# Fitting a minibinder to a gamma-glutamylcyclotransferase-like domain

The site on this target, a gamma-glutamylcyclotransferase AIG2-like domain-containing protein from Gammaproteobacteria, mixes arginines, lysines and acidic residues with aliphatic and aromatic side chains. Covering such a surface displaces water, and any charged or polar group that becomes buried needs a new partner. The binder facing this problem was a helical protein of 64 residues.

Target sequence: MSELLYAAYGSNLHPYRLCARVPTANLIGISHIDGYGLRFNKRGKDGSAKCSIEVAAEKTCVAVYSINTDDTAVLDLIEGLGRGYHRAIVEVSNVGPCWTYIATPEAVDNTLIPFSWYKRLVMLGCEYHDFPVAYVDAIRAIADVNDPVIDRHTVNLELVGRLEQVMHKGDFIDR

Starting binder: MRVEELRSFAFKLLREFVKEEKGKNSDDYYEDFIDYVKENKGGRTKEDIKLLIILAKNIFEDEA

Folding the sequences together gives this model.
């Protein structure tokens, strides 16, 4: 049985979210990547900014998941491989090399702003894993804008509300 | 929960789409997946089909 280690830093942080998309994902633990800073600057298909990480004198907090290699095609697809992201191996402190996804240079656009629902997904993942308060506060301070496509905004806020209800680990047992 | 059920169904369709290698020879995998969803909507109401399409598109809007 082959598995890989995947480091999540964005909307895949929350295990309810990730496991719904990638059924074989299992949380291994939380850590960080030294020398990388979290950014909201990858051009999304919807015209908003999505997460990436860039070399900087910072730390990026991550959740590390083991994933069965049978699910790597689905993971690549949902993470935008070939659509502005490339696969990379990063050194995760106390864990070692992990698979992650980083925006290609041509997909970086520092003028874009994340939609509020996307930023909330990232923050909820950080809060689920008890990332440092200062780390979450820095994300909260990043500007966001409501999604102008009303139906998309509504559906994603319903998802946000669902994640807010499953912030306790026991909530997964009821499923 | 209606939205949860439709989202689960959209992910089910995505996994089927990937497993069956549909769209692997296409220049636009996203458009092929959305077409696949429309072809596999079943007998759902117009409202549910609208939500299903929104949820399926959103799979590709929620990266990293």
């Amino acid at each position: 049985m082959s598995e890989l280690l995947y480091a999540a830093y964005g909307s895949n942080l929350h295990p309810y979210r990730l496991c719904a998309r990638v059924p074989t994902a299992n949380l291994i633990g939380i850590s960080h990547i030294d020398g990388y800073g979290l950014r909201f600057n990858k051009r999304g298909k919807d015209g908003s900014a999505k997460c990436s990480i860039e070399v900087a004198a910072e730390k990026t907090c991550v959740a590390v998941y083991s994933i069965n290699t049978d699910d790597t095609a689905v993971l690549d697809l949902i993470e935008g491989l070939g659509r502005g992201y490339h696969r990379a191996i990063v050194e995760v402190s106390n864990v070692g090399p992990c698979w992650t996804y980083i925006a290609t240079p041509e997909a970086v656009d520092n003028t874009l702003i994340p939609f509020s629902w996307y930023k909330r997904l990232v923050m909820l993942g950080c809060e689920y894993h008890d990332f440092p308060v200062a780390y979450v506060d820095a994300i909260r301070a990043i500007a966001d804008v409501n999604d102008p496509v009303i139906d998309r905004h509504t559906v994603n806020l319903e998802l946000v509300g669902r994640l807010e209800q499953v912030m306790h680990k026991g909530d997964f047992i009821d499923r | 929960m209606r939205v949860e059920e439709l989202r689960s169904f959209a992910f089910k369709l995505l996994r089927e789409f990937v497993k069956e290698e549909k769209g692997k020879n296409s220049d636009d995998y996203y458009e092929d997946f959305i077409d696949y969803v429309k072809e596999n909507k079943g007998g759902r109401t117009k409202e549910d089909i609208k939500l299903l399409i929104i949820l399926a598109k959103n799979i590709f809007e929620d990266e990293a």

All structures and binding outcomes here were predicted from models of the interface, not measured. Each mutant changed the binder and was compared with the reference, meaning the best design up to that point.

## 1. N58E/D62Y

In the third helix, binder N58 hydrogen-bonded to target N156. In the tail beyond it, D62 formed salt bridges with target R17 and R21 and lay against W117. Set against the reference, N58E/D62Y was predicted to be a weaker binder. E58 only grazed target V155 and N156, and Y62 found no stable partner. Losing the polar links probably hurt, but neither change could be blamed individually.

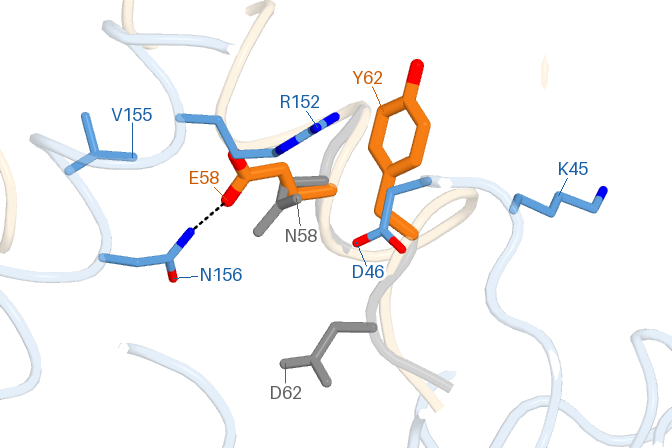
N58E/D62Y near target R152, V155 and N156, with the old binder laid onto the new pose, old side chains gray, new ones orange and target residues blue. Dashes in these pictures mark polar contacts in a single prediction; only those that persist from model to model count as bonds in the text.

## 2. Y30K/L55V

Binder Y30, in the second helix, rested on target K45, and L55, in the third, on target V155. The predicted call for Y30K/L55V was no difference. K30 made no lasting contact, while V55 still reached target V155, as binder V3 now did too. The tyrosine's contact seemed dispensable, at least in this combination.

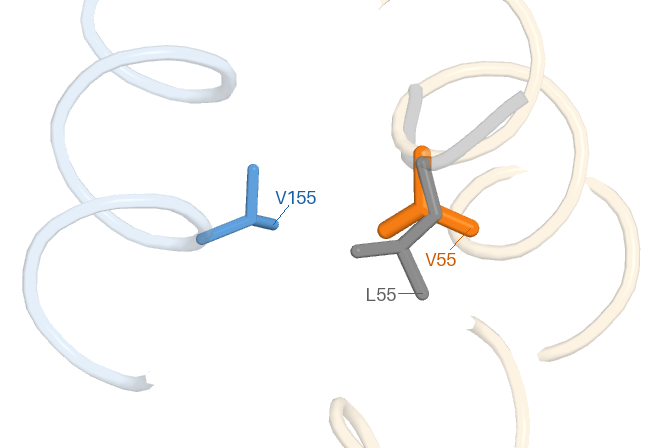
L55V beside target V155.

## 3. S8Q

Binder S8, in the first helix, had no consistent contact with the target. S8Q was expected to keep the reference's affinity. The longer glutamine just brushed target A20, and binder D62 lost its salt bridge to target R21. Position 8 probably lay too near the edge to matter much.

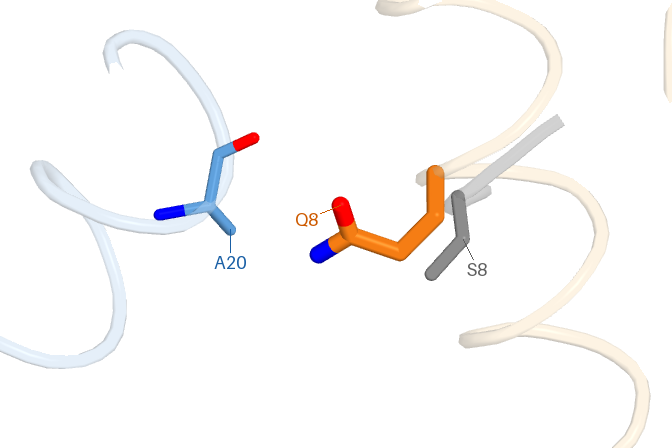
S8Q beside target A20.

## 4. A64R

The binder's last residue, A64, hydrogen-bonded through its backbone to target S11 and E79 and packed against Y85. Introducing A64R lowered the predicted affinity. The arginine held none of these contacts, and binder E63 also left target Y85. A long, charged side chain apparently could not fit where the methyl group had sat.

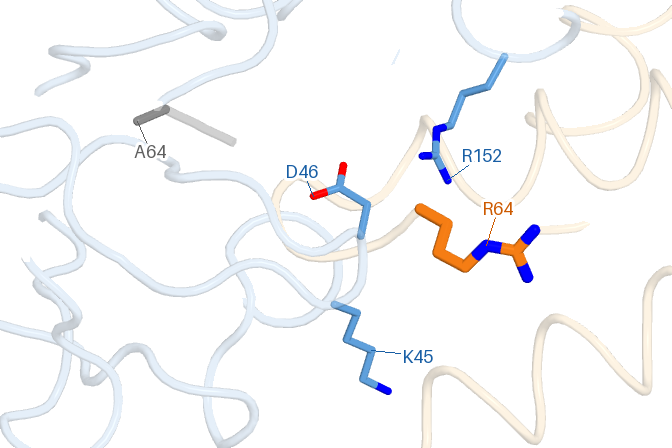
A64R with target K45, D46 and R152, the old binder laid onto the new pose.

## 5. L55H

Binder L55 made a nonpolar contact with target V155. The L55H mutant was predicted to bind more weakly than the reference. Histidine touched the same valine, so the contacts alone did not explain the loss. A polar ring may suit that surface less well than leucine or valine.

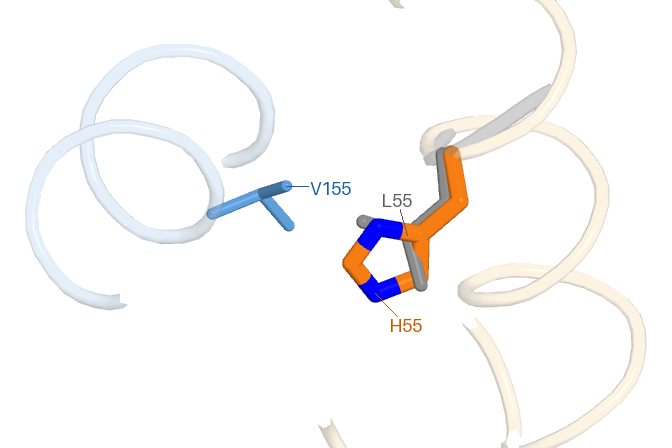
L55H against target V155.

## 6. F11E

Binder F11, in the first helix, lay against target R21. For F11E, the predicted call was better. Glutamate kept that packing and added a salt bridge to the same arginine, so charge pairing likely supplied the gain. Binder D62 also picked up contacts with target R17, although I59 lost its backbone hydrogen bond to target R21. This mutant became the reference.

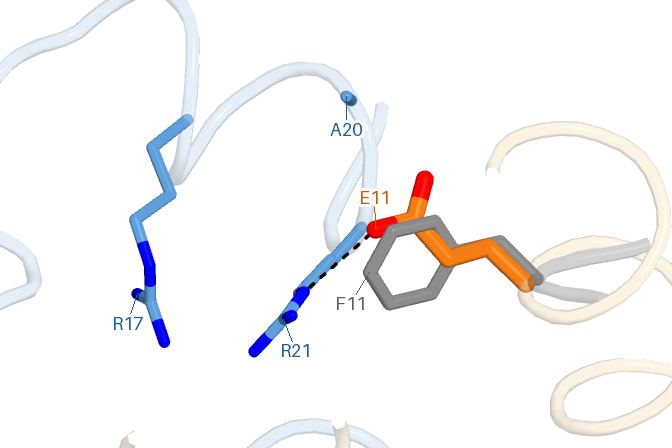
F11E with target R17, A20 and R21.

## 7. N58D

The amide of binder N58 hydrogen-bonded to target N156. N58D was expected to retain the affinity of the reference. Aspartate, nearly identical in shape, preserved the bond, while the nearby tail traded some contacts for others. The position seemed to tolerate a negative charge on a short side chain, but the reference kept asparagine.

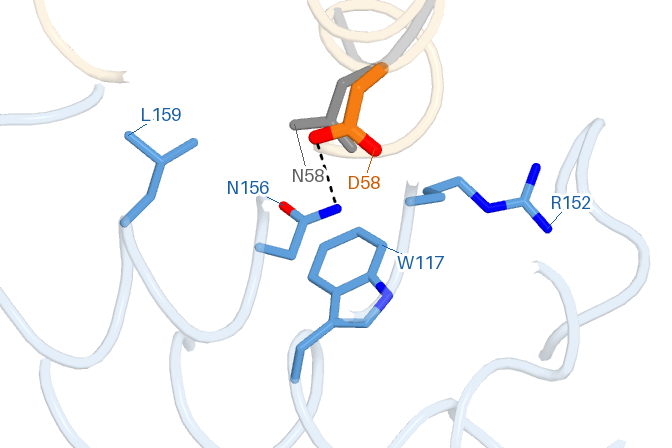
N58D with target W117, R152, N156 and L159.

## 8. K50H/F60E

In the third helix, binder K50 formed a salt bridge with target D151, and F60 packed against target L77 and R83. Introducing K50H/F60E reduced the modelled affinity. H50 offered target D151 a hydrogen bond instead, and E60 stayed by target R83 but left L77. Either the missing ion pair or the lost nonpolar packing could have been responsible.

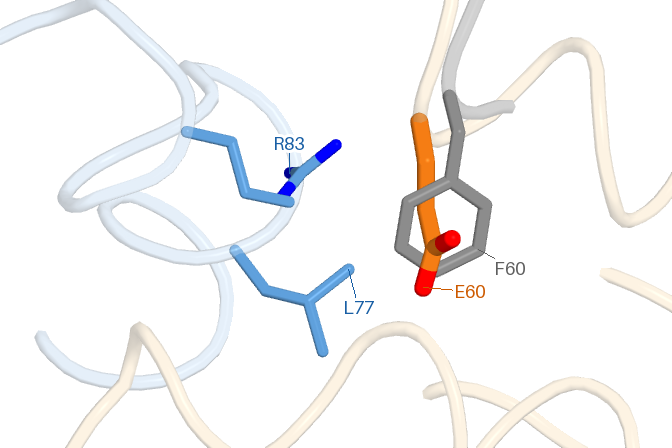
F60E with target L77 and R83.

## 9. E4R

Early in the first helix, binder E4 lay against target R162. Compared with the reference, E4R was a weaker binder in the prediction. The new arginine put a positive charge close to that target arginine, making repulsion the likely cause.

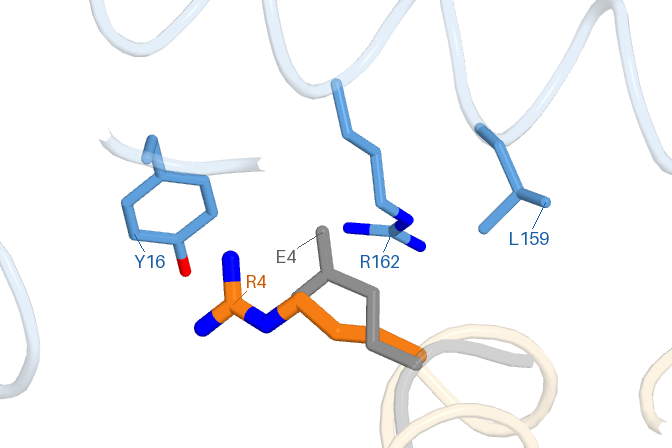
E4R with target Y16, L159 and R162.

## 10. E61D/E63Q

Binder E61, ending the third helix, formed a salt bridge with target R152 but also sat against the like-charged D46. In the tail, E63 formed salt bridges with target K42 and R83. The computed call for E61D/E63Q was better.

D61 gave up its salt bridge and stayed near target D46, now hydrogen-bonding to the backbone of K45 and D46. Q63 replaced its ion pairs with hydrogen bonds to target K42 and the backbone of I78. An amide can donate a hydrogen bond to a backbone carbonyl, which a carboxylate cannot, and this may have helped. The changes were not tested separately, and both were carried forward.

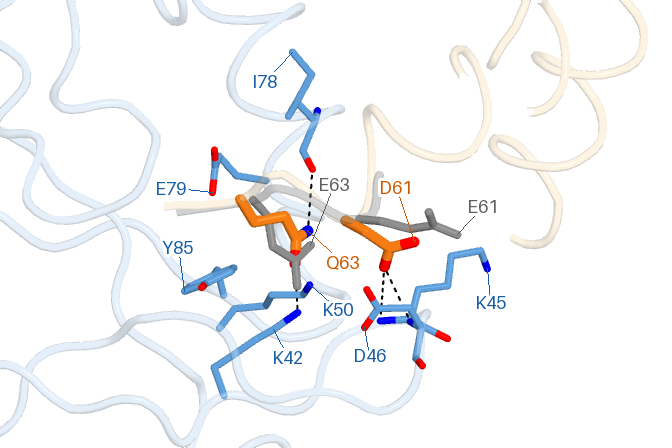
E61D/E63Q with target K42, K45, D46, K50, I78 and Y85.

## 11. D62Y

Binder D62 now hydrogen-bonded to target S11 and formed salt bridges with R17 and R21. D62Y was predicted to gain affinity. The tyrosine packed among target R17, W117, L121 and N156 and hydrogen-bonded to N156. Binder E4 also gained contacts with target Y16 and R17, while E11 lost its salt bridge to target R21.

Filling this partly nonpolar space probably outweighed the lost charge pairs. The same tyrosine had found no partner in the first mutant, alongside N58E and before the later changes, so its value apparently depended on context. This mutant became the reference.

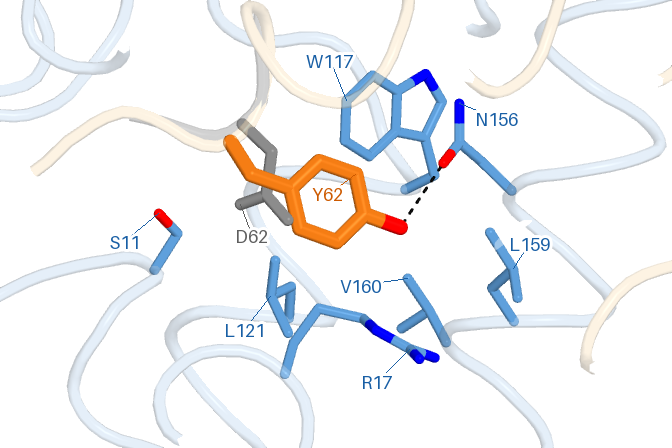
D62Y among target S11, R17, W117, L121 and N156.

## 12. Y62S

The ring of binder Y62 lay among target R17, W117, L121 and N156. Introducing Y62S sharply lowered the predicted affinity. Serine hydrogen-bonded to target R17 and R21 and still touched W117, but no longer reached L121 or N156. As with aspartate, polar bonds seemed a poor substitute for the ring's bulk.

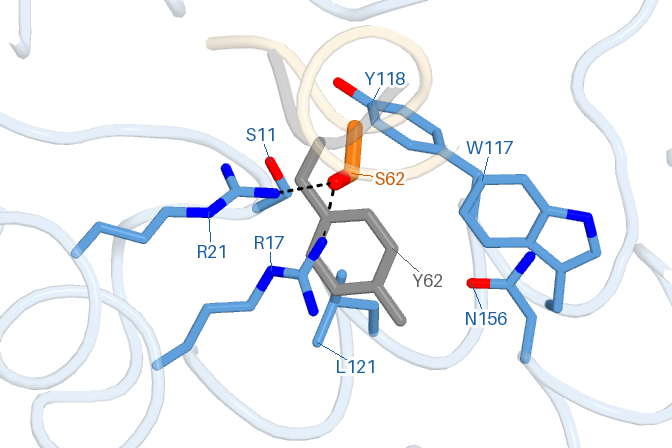
Y62S with target R17, R21, W117, L121 and N156.

## 13. F60Y

Binder F60 now packed against target L77 and I78. Set against the reference, F60Y was predicted to be a far weaker binder. Tyrosine kept target L77 but exchanged I78 for R83, and distant binder E4 lost its salt bridge to target R17. Like glutamate earlier, the hydroxyl may have been too polar for this aliphatic patch.

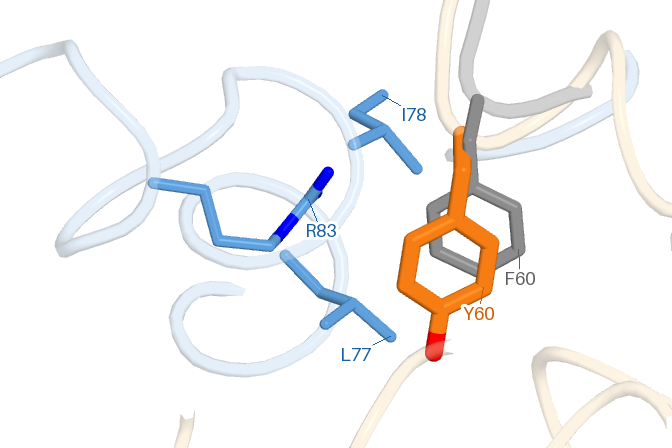
F60Y with target L77, I78 and R83.

## 14. A64M

Binder A64 nestled against target Y9, C51 and Y85, with backbone hydrogen bonds to G10, S11 and E79. The predicted call for A64M was much worse. Methionine kept those bonds and reached target Y101, but left C51, and binder E4 lost its hold on target Y16 and R17. The extra bulk may have shifted the whole binder.

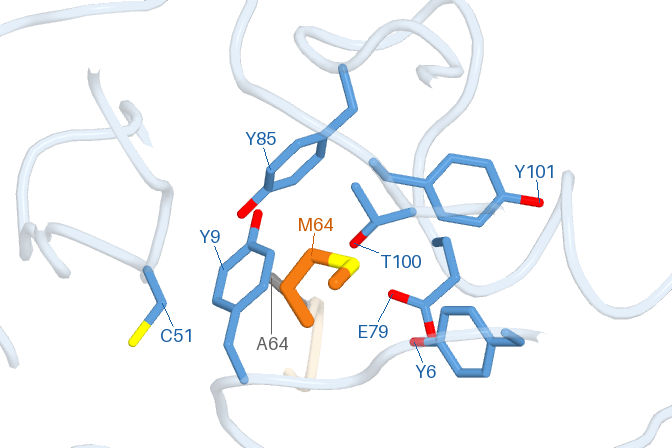
A64M among target Y9, C51, E79, Y85 and Y101.

## 15. E11H

Binder E11 now formed a salt bridge with target R17 and packed against R21. E11H was expected to lose a great deal of affinity. Histidine packed against and hydrogen-bonded to target R21, but the salt bridge was gone. Together with the earlier phenylalanine, this suggested that a ring could not replace a negative charge beside these arginines.

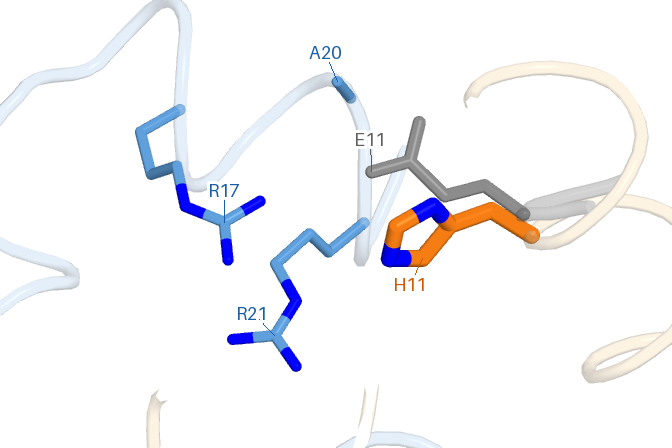
E11H with target R17, A20 and R21.

## 16. E4L

Binder E4 hydrogen-bonded to target Y16, formed a salt bridge with R17, and packed against Y16 and R162. Introducing E4L greatly reduced the computed affinity. Leucine retained only the packing against target R162. Since arginine had also fared poorly here, the carboxylate itself probably mattered.

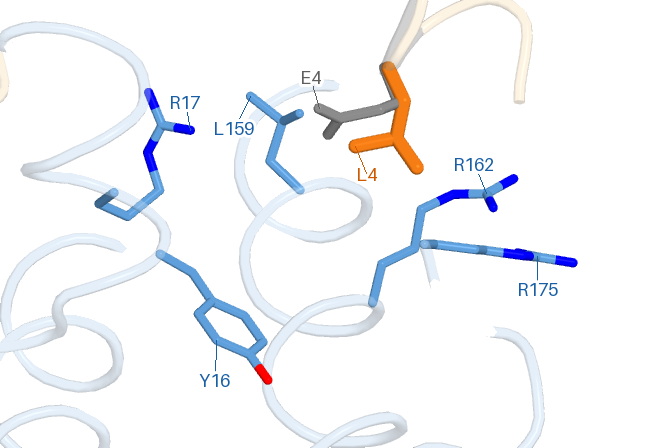
E4L with target Y16, R17 and R162.

## 17. A64S

Binder A64 placed its methyl group among target Y9, C51 and Y85. Relative to the reference, A64S was predicted to bind far more weakly. Serine kept the backbone bonds and added hydrogen bonds to target Y9 and E79, but lost C51, while binder E4 parted from target Y16. The contacts did not fully explain so large a drop. With arginine and methionine also disfavored, the pocket seemed to need a side chain both small and nonpolar.

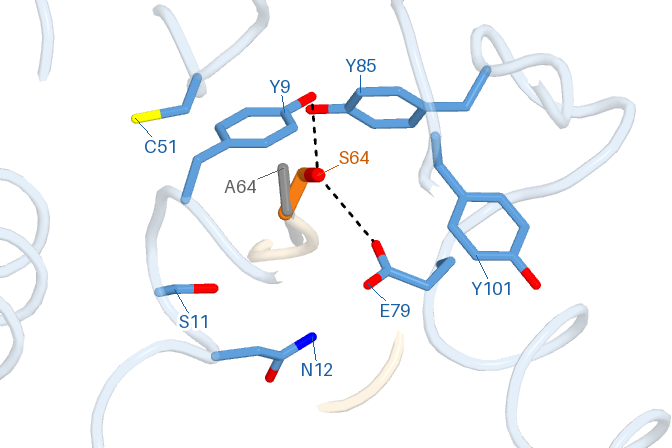
A64S among target Y9, C51, E79 and Y85.

## The resulting design

The best design was mutant 11, carrying F11E/E61D/D62Y/E63Q. It was predicted to bind far better than the starting binder, with a confidently modelled interface.

Final binder: MRVEELRSFAEKLLREFVKEEKGKNSDDYYEDFIDYVKENKGGRTKEDIKLLIILAKNIFDYQA

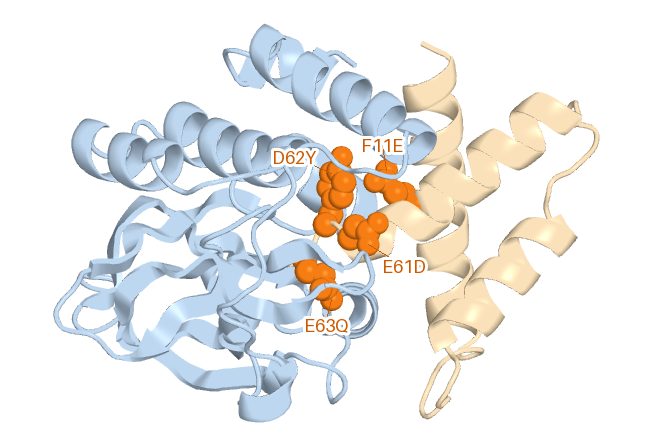
The final complex, with the target pale blue, the binder pale orange and the side chains that differ from the start as orange spheres.

## What this target wants

The predictions favored acidic side chains at binder positions 4 and 11, facing the target's R17, R21 and R162. They disfavored arginine or leucine at 4 and phenylalanine or histidine at 11.

Much of the interface rested on the binder's last few residues. Position 60 favored phenylalanine against target L77 and I78, without an added hydroxyl. Position 62 favored tyrosine among target W117, L121 and N156, given suitable surroundings, and serine there was costly. D61 and Q63 were favored as a pair. Position 64 favored alanine, with its backbone bonded to target G10, S11 and E79, over every larger or more polar residue tried.

Elsewhere, the models accepted asparagine or aspartate at binder position 58 opposite target N156, and favored an aliphatic residue over histidine at 55. Positions 8 and 30 appeared more forgiving. Extra hydrogen bonds did not ensure a predicted gain, least of all when they came at the expense of close nonpolar packing.